Side-chain substitutions in a minibinder against the ribonuclease P protein component

Target, the ribonuclease P protein component from Clostridia: MLPKSYRLRKNNDFRITYKYGKSFSTKYLVLYIKKHHKDDSRVGFSISKKIGKANERNYLKRRLREIMRKKLPRVKSGHNLIFIARKGITGIDFNEIEKNVEYLLNKGKLFNEE

Starting binder, 76 residues: EEEDEEDEEEMRFALSPIAENFAPEFLSYKARGLSPEEAVAEFVRTPGPGSPSVIVLLDFLPTPEELYNFVIAVAQ

Folding the sequences together gives this model.
Amino acid sequence: MLPKSYRLRKNNDFRITYKYGKSFSTKYLVLYIKKHHKDDSRVGFSISKKIGKANERNYLKRRLREIMRKKLPRVKSGHNLIFIARKGITGIDFNEIEKNVEYLLNKGKLFNEE
Amino acid sequence: EEEDEEDEEEMRFALSPIAENFAPEFLSYKARGLSPEEAVAEFVRTPGPGSPSVIVLLDFLPTPEELYNFVIAVAQ
Repeated sequence: MLPKSYRLRKNNDFRITYKYGKSFSTKYLVLYIKKHHKDDSRVGFSISKKIGKANERNYLKRRLREIMRKKLPRVKSGHNLIFIARKGITGIDFNEIEKNVEYLLNKGKLFNEE
Repeated sequence: EEEDEEDEEEMRFALSPIAENFAPEFLSYKARGLSPEEAVAEFVRTPGPGSPSVIVLLDFLPTPEELYNFVIAVAQ
């Protein structure tokens, strides 16, 4: 069975992550990271209407979910992660989005030891 | 699918707690009589380039008036 929840949904968890978490950025994404004391890491995505048209935002959300589903097994447990889309991200392809996600996870030291 | 309303709510959740971290600075700017333009200019100069919290605020509140008014509203 897949993890019971990889999706960050609680308003308080988002608020705590934004307020107290560490953050890193690329030209296209921001990542907020807050350590917690639970087993599972959880991921949230913030994609404002200012980022693009509805179809562009839905495509982006699906791609980010797929990228993180693939990477989550190699990501350290016990963290809340929030990705915020930046203006311009709708203009890059899937491979570049994935490179940005990997860069941010690496900057946050979130990959398990090799 | 119709998830646009949830996306806007999630963005508001992002901006409010980030803006709260800067509320004391903006309340100080207001007390000093700075304009929104002066306040935002001082704000962006102080943290230095590359701060992700500053980047997020500027991405979604790009005019000085938008940013100033939002942070002051959150501070109240």

The site combined a strand surface, including target Val30, Tyr32 and Ile84, with helical Phe14 and Tyr18 and many lysines and arginines. The binder met it with its first and third helices. All structures and effects were computed, not measured, by comparing predicted complexes. Every substitution was made in the binder, and each mutant was judged against its parent, the best design up to that point.

1. Owing to Ser16 to Val and Ser53 to Pro, the complex was predicted to strengthen. Position 16, in the first helix, made no steady target contact either way. In the third helix, Pro53 gave up a hydrogen bond to target Tyr32 and only grazed it and Ser23. The contacts did not explain the gain, though proline may have stiffened the backbone. Both substitutions were kept.

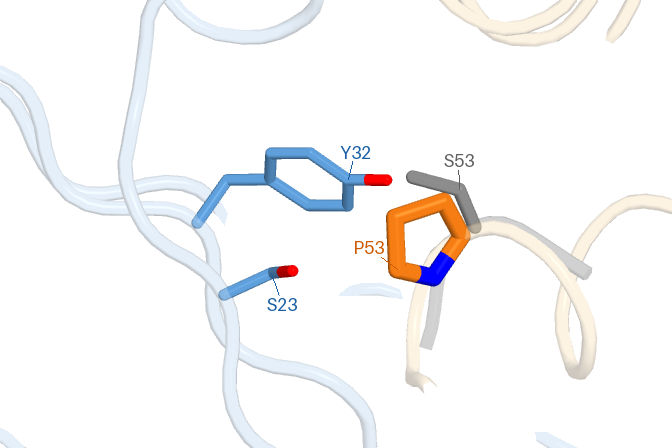
Ser53 to Pro beside target Ser23 and Tyr32, with the old side chain gray, the new one orange and target residues blue. In every panel, a dashed line is a polar contact in that particular model; the description keeps to bonds found in a majority of the models.

2. The affinity of the Gly50 to Thr and Pro53 to Val mutant was estimated to be far below the parent's, and it could not be placed reliably. Gly50, in a loop, and Pro53 had only brushed the target's strands, so the cause may have been backbone shape, which glycine and proline both strongly influence.

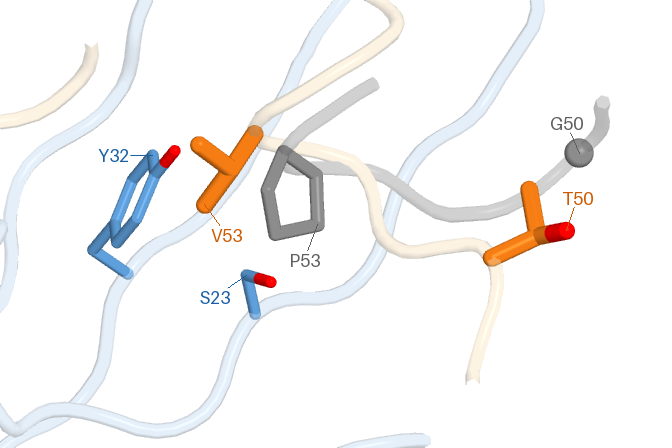
Pro53 to Val and Gly50 to Thr, with target Ser23 and Tyr32.

3. With Glu3 to Gln and Met11 to Gln, predicted binding weakened. Gln3 just reached target Lys61. Met11 had packed against target Ser48, whereas polar Gln11 hydrogen-bonded to the backbone of Ile47. The binder shifted, lost its first-helix links to target Tyr18 and Lys19 at positions 17, 20 and 21, and brought its Arg12 near target Lys50, a like charge.

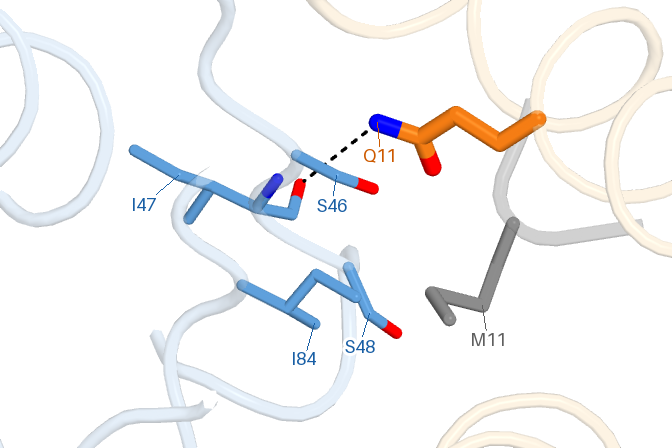
Met11 to Gln among target Ser46, Ile47, Ser48 and Ile84.

4. Carrying Glu1 to Pro, Glu5 to Asp and Ala14 to Val, the binder was about unchanged in predicted binding. Positions 1 and 5 had only glancing contacts, with target Arg9 and Lys49. Val14 rested on target Tyr18 as alanine had, suggesting room for a slightly larger nonpolar group. The parent was retained.

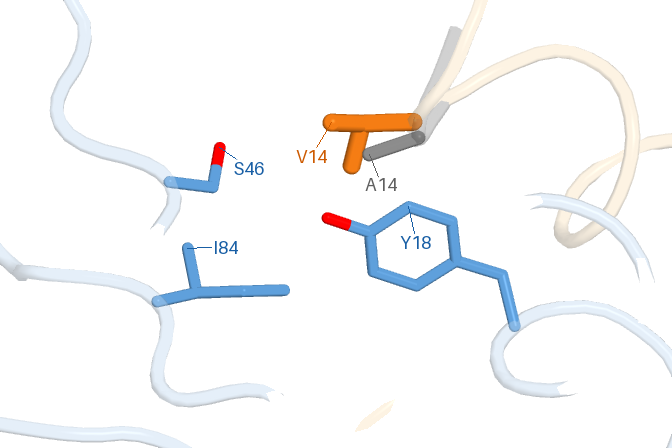
Ala14 to Val with target Tyr18, Ser46 and Ile84.

5. When Asp7 to Glu and Phe60 to Gln were introduced, the predicted verdict was severe impairment, with no dependable binding arrangement. Asp7 had formed a salt bridge with target Lys61, while Phe60 had lain against target Ser48 and Lys50. Glutamate preserved the charge, making loss of the aromatic ring a plausible, though unisolated, cause.

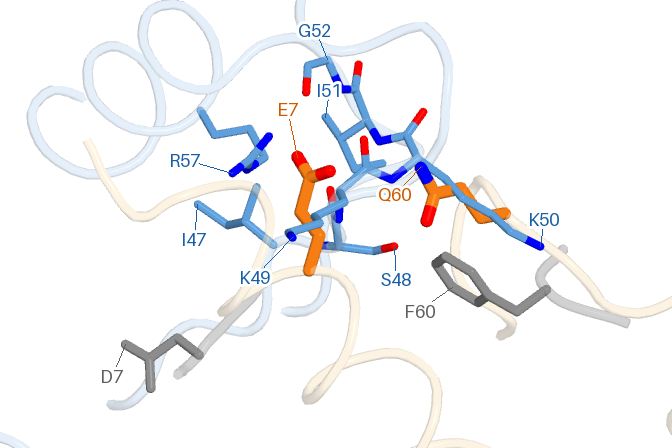
Phe60 to Gln and Asp7 to Glu laid onto the parent's pose, near target Ser48, Lys50 and Arg57.

6. Owing to Glu20 to Arg and Phe60 to Tyr, the modelled complex weakened greatly and its geometry became uncertain. Arginine put a positive charge where Glu20 had paired with target Lys19, and tyrosine added a hydroxyl to the ring beside target Ser48 and Lys50. Either could have been costly.

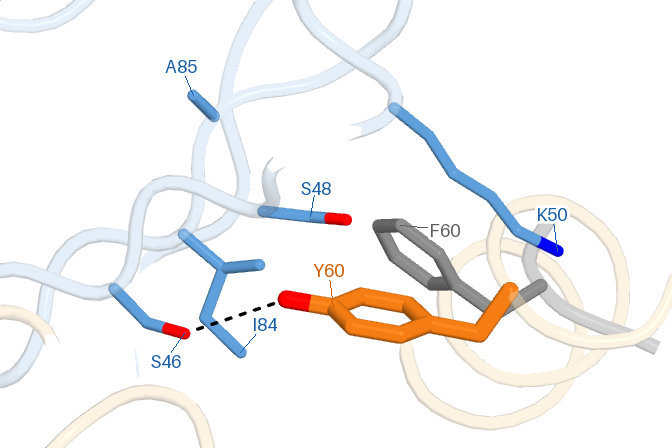
Phe60 to Tyr with target Ser46, Ser48, Lys50, Ile84 and Ala85.

7. The mutant combining Glu1 to Arg, Glu5 to Arg and Ile18 to Lys had a far lower estimated affinity than the parent, and no trustworthy placement. Ile18 had nestled against target Tyr18 and Tyr32, an aromatic patch poorly suited to a charge. All three substitutions also made the binder more positive, which the basic target probably opposed.

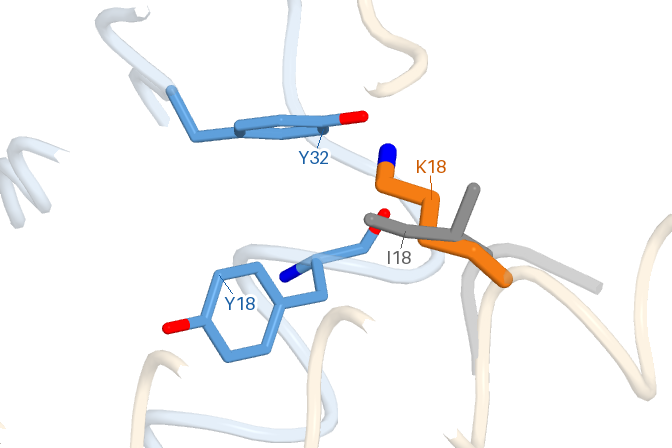
Ile18 to Lys laid onto the parent's pose, beside target Tyr18 and Tyr32.

8. With Pro17 to Val and Pro47 to Tyr, predicted binding improved. Val17 touched target Arg15, Tyr18 and Lys19 as proline had, and position 47, in the second helix, stayed off the interface. Binder Met11, Phe13 and Phe60 gained packing against target Ile84, Phe14 and Ile51, respectively, although Glu20 lost its bridge to Lys19. Removing helical prolines may have let the binder settle more closely. This mutant became the parent.

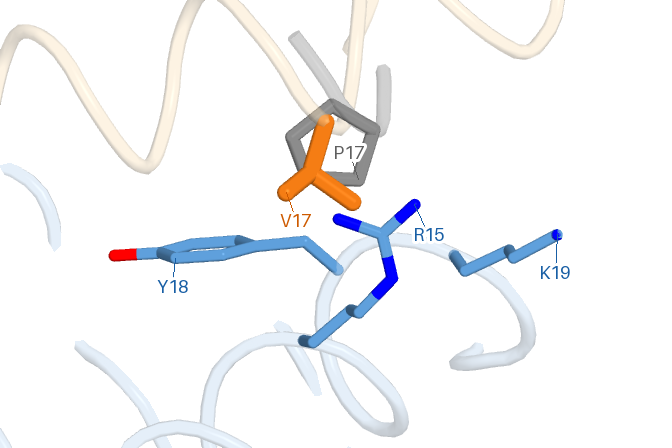
Pro17 to Val against target Arg15, Tyr18 and Lys19.

9. Carrying Val17 to Gln and Asp59 to Tyr, the binder was heavily impaired in predicted binding and found no convincing fit. Glutamine placed a polar group where valine had covered target Arg15, Tyr18 and Lys19. Tyrosine removed the third-helix charge that had paired with target Arg86. Their separate costs were unresolved.

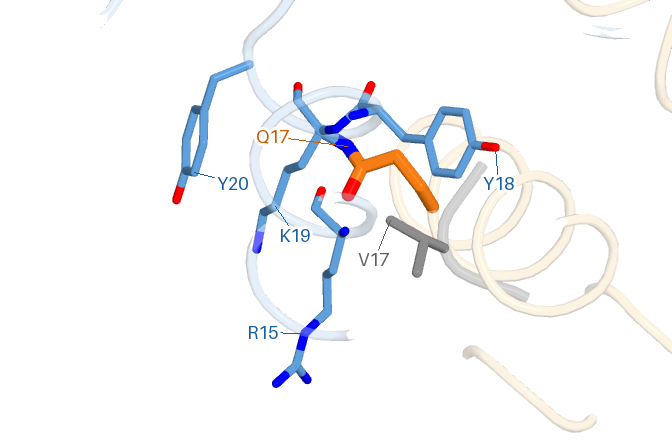
Val17 to Gln with target Arg15, Tyr18, Lys19 and Tyr20.

10. When Ala14 to Gly and Ile55 to Val were introduced, the prediction was a large impairment. Each removed just one carbon. Val55 still leaned on target Arg86, but Gly14 hardly reached target Tyr18. Thinner packing, together with glycine's tendency to loosen helices, may have accounted for the loss.

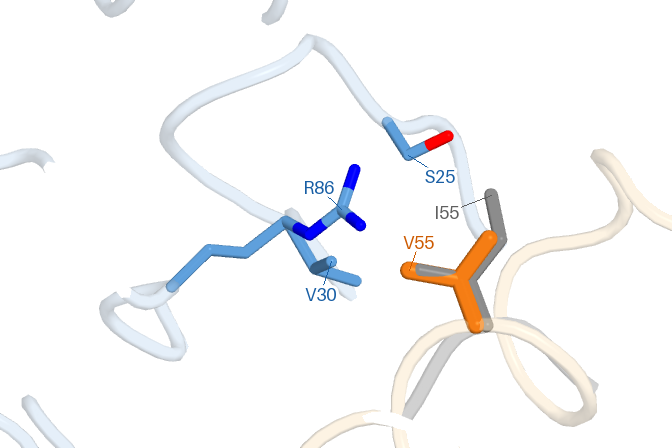
Ile55 to Val near target Ser25, Val30 and Arg86.

11. Owing to Asp4 to Glu and Asp59 to Tyr, the complex was predicted to weaken sharply. Glu4 preserved a salt bridge to target Arg57. Tyr59 traded the bridge to target Arg86 for packing against Lys50 and Lys87, while neighboring binder Phe60 lost its backbone hydrogen bond to Lys50 and its contact with Ile51. The ring appeared a poor exchange for the charge.

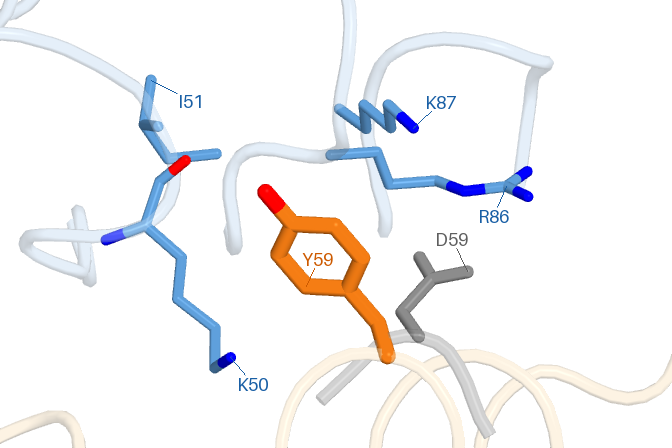
Asp59 to Tyr among target Lys50, Ile51, Arg86 and Lys87.

12. The Glu8 to Arg and Ala14 to Asp mutant's affinity was estimated to be much lower than the parent's. Arg8 abandoned a salt bridge with target Lys49 for contacts with Asn11, Phe14, Ser46 and Ile47, and Asp14 hydrogen-bonded to target Tyr18 and Ser46. The binder moved, and its Phe13, Val17 and Asn21 lost contacts. The new bonds apparently did not make up for that displacement.

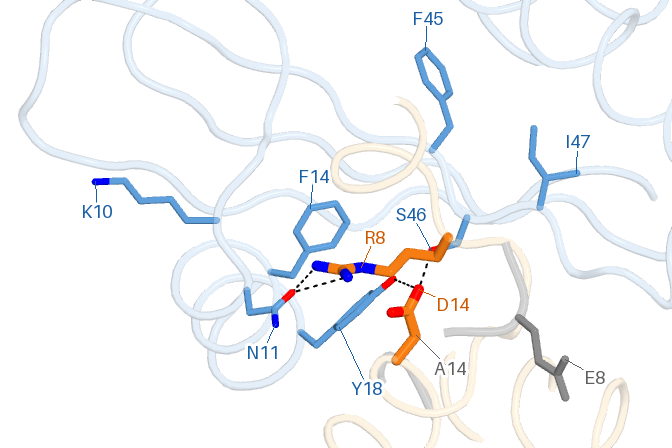
Glu8 to Arg and Ala14 to Asp, with the old binder laid onto the new pose, near target Asn11, Phe14, Tyr18 and Ser46.

13. With Asp7 to Trp and Ile18 to Leu, modelled binding weakened greatly. Trp7 lay against target Lys61 but could not form aspartate's salt bridge. Leu18 kept contact with target Tyr32 but not Tyr18, and binder Asn21 lost its hydrogen bond to the backbone of target Lys19. Both charge and branching may have mattered.

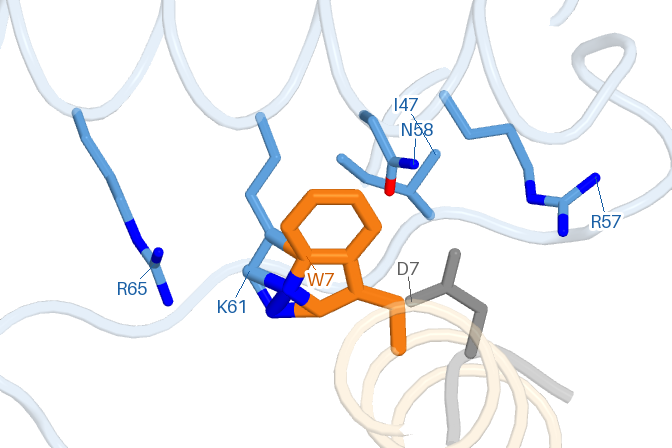
Asp7 to Trp near target Arg57, Asn58, Lys61 and Arg65.

14. Carrying Asn21 to Tyr and Asp59 to Glu, the binder fell far behind its parent in predicted binding. Asn21 had hydrogen-bonded to the backbone of target Lys19, whereas Tyr21 made no steady contact. Glu59 kept the bridge to target Arg86 and added a hydrogen bond to the backbone of Lys87. This pointed toward position 21, though the longer acid could also have contributed.

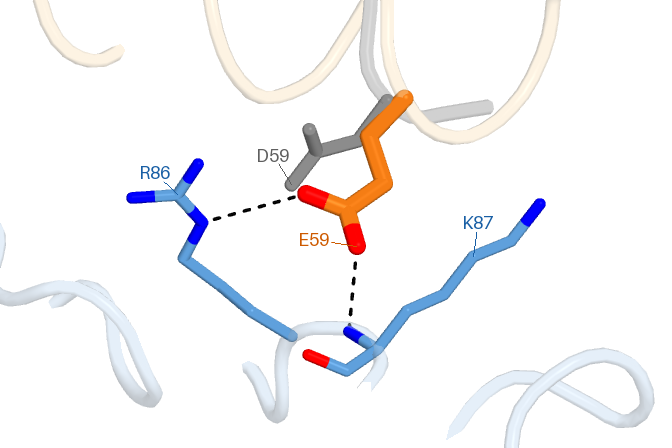
Asp59 to Glu with target Arg86 and Lys87.

15. When Met11 to Tyr and Ala14 to Gln were introduced, the computed result was a major impairment. Tyr11 stayed on target Ser48 but lost methionine's contact with Ile84. Gln14 reached Ile84 instead and hydrogen-bonded to target Ser46. Two larger, more polar side chains on one helix face may have crowded this surface.

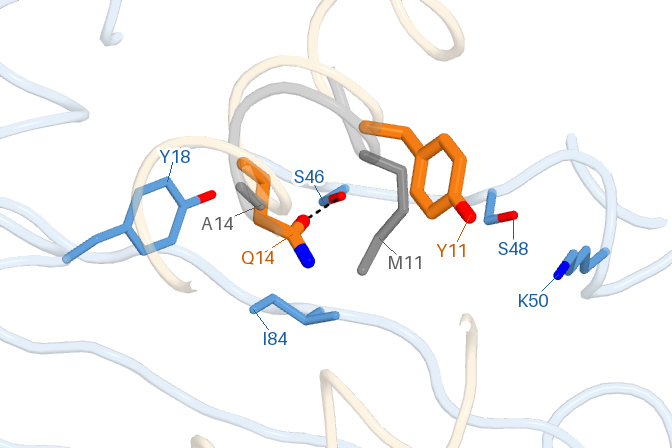
Met11 to Tyr and Ala14 to Gln near target Tyr18, Ser46, Ser48 and Ile84.

16. Owing to Pro52 to Val and Phe60 to Tyr, the predicted complex weakened. Val52 kept contact with target Ser23 and Phe24 but exchanged Ser25 for Val30 and Tyr32. Tyr60 gained a hydrogen bond to the backbone of target Ala85 and lost contact with Ile51. The original shapes seemed to fit better, despite the added bond.

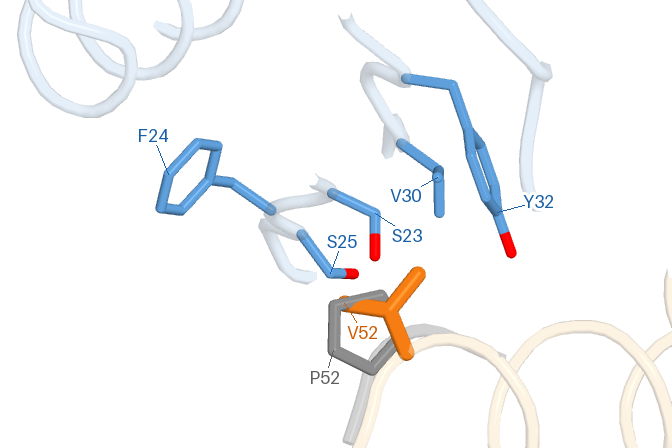
Pro52 to Val over target Ser23, Phe24, Ser25, Val30 and Tyr32.

17. For Glu3 to Gln, Glu10 to Arg and Phe22 to Tyr together, estimated affinity was higher than the parent's. Position 3 remained peripheral and position 22 made no steady contact. Glu10 had only skimmed target Phe45 and Ser46, whereas Arg10 packed against target Phe14. Arginine suits aromatic faces, offering a possible explanation that no single substitution tested. All three were carried forward.

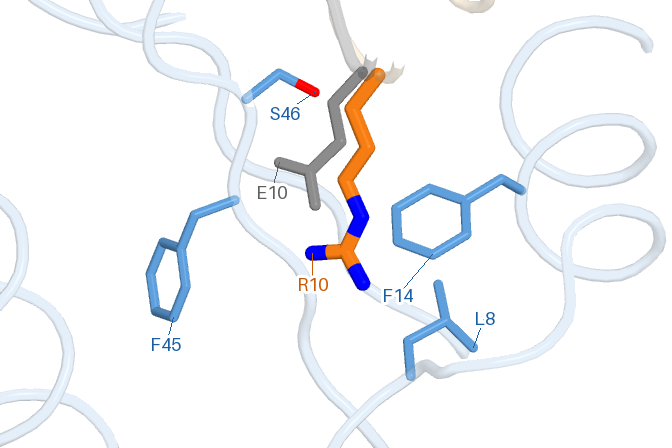
Glu10 to Arg with target Leu8, Phe14, Phe45 and Ser46.

18. With Ala14 to Glu, Asp59 to Val and Phe60 to Met, predicted binding weakened drastically, leaving no credible arrangement. The mutant put a charge against target Tyr18, removed the partner of target Arg86 and replaced the ring on target Ser48 and Ile51 with a flexible chain. Any of these could have contributed.

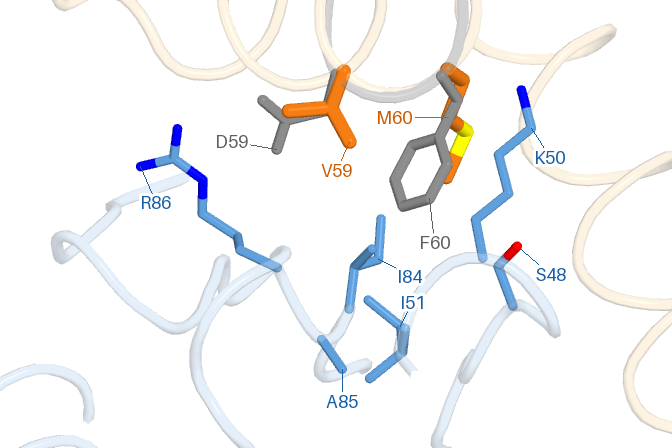
Phe60 to Met and Asp59 to Val laid onto the parent's pose, near target Ser48, Ile51 and Arg86.

19. Carrying Pro52 to Leu and Phe60 to Ser, the binder was greatly impaired in predicted binding, and its position was uncertain. Leucine was bulkier than the proline seated on target Ser23, Phe24 and Ser25, and serine was probably too small to cover target Ser48 and Ile51. The parent again remained in place.

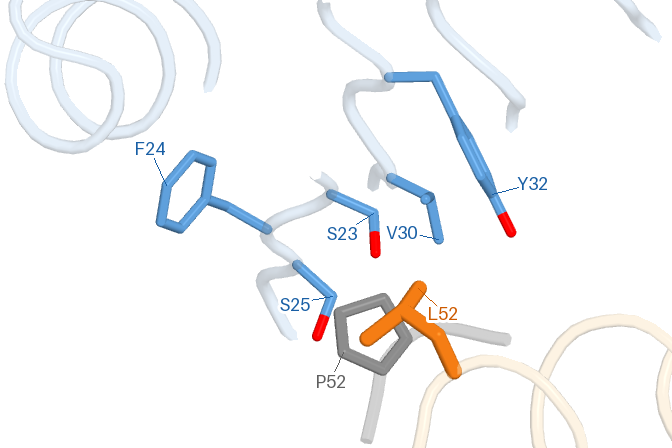
Pro52 to Leu with target Ser23, Phe24, Ser25, Val30 and Tyr32.

The best design was mutant 17, which also inherited the substitutions of mutants 1 and 8. It had a confidently modelled interface and was predicted to bind far better than the start.

Final binder: EEQDEEDEERMRFALVVIAENYAPEFLSYKARGLSPEEAVAEFVRTYGPGSPPVIVLLDFLPTPEELYNFVIAVAQ

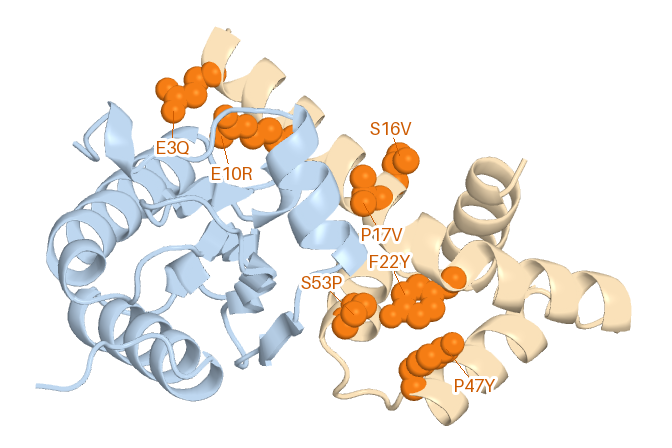
The final complex, with the target pale blue, the binder pale orange and side chains that differ from the start as orange spheres.

The predictions favored a nonpolar first-helix face: Met11 on target Ser48 and Ile84, Phe13 on Phe14, alanine or valine at position 14 on Tyr18, and branched Val17 and Ile18 around Tyr18, with Ile18 also reaching Tyr32. In the third helix, they favored Pro52 on target Ser23 through Ser25, Pro53 beside it, Ile55 on Arg86, Val56 on Val30 and Ile84, and Phe60 on Ser48 and Ile51. Around this core, binder Asp4, Asp7, Glu20 and Asp59 paired with target Arg57, Lys61, Arg15 and Arg86, respectively, and Asn21 bonded to the backbone of Lys19.

Because substitutions came in groups, these preferences remained inferences. The predictions argued against glycine or polar groups at position 14, polar groups at 11, 17 and 18, replacing Phe60 or Asp59, and trading existing packing for extra hydrogen bonds. They favored acids opposite the target's basic residues, with an added positive charge appearing in an improved design only at Arg10, against the aromatic ring of target Phe14.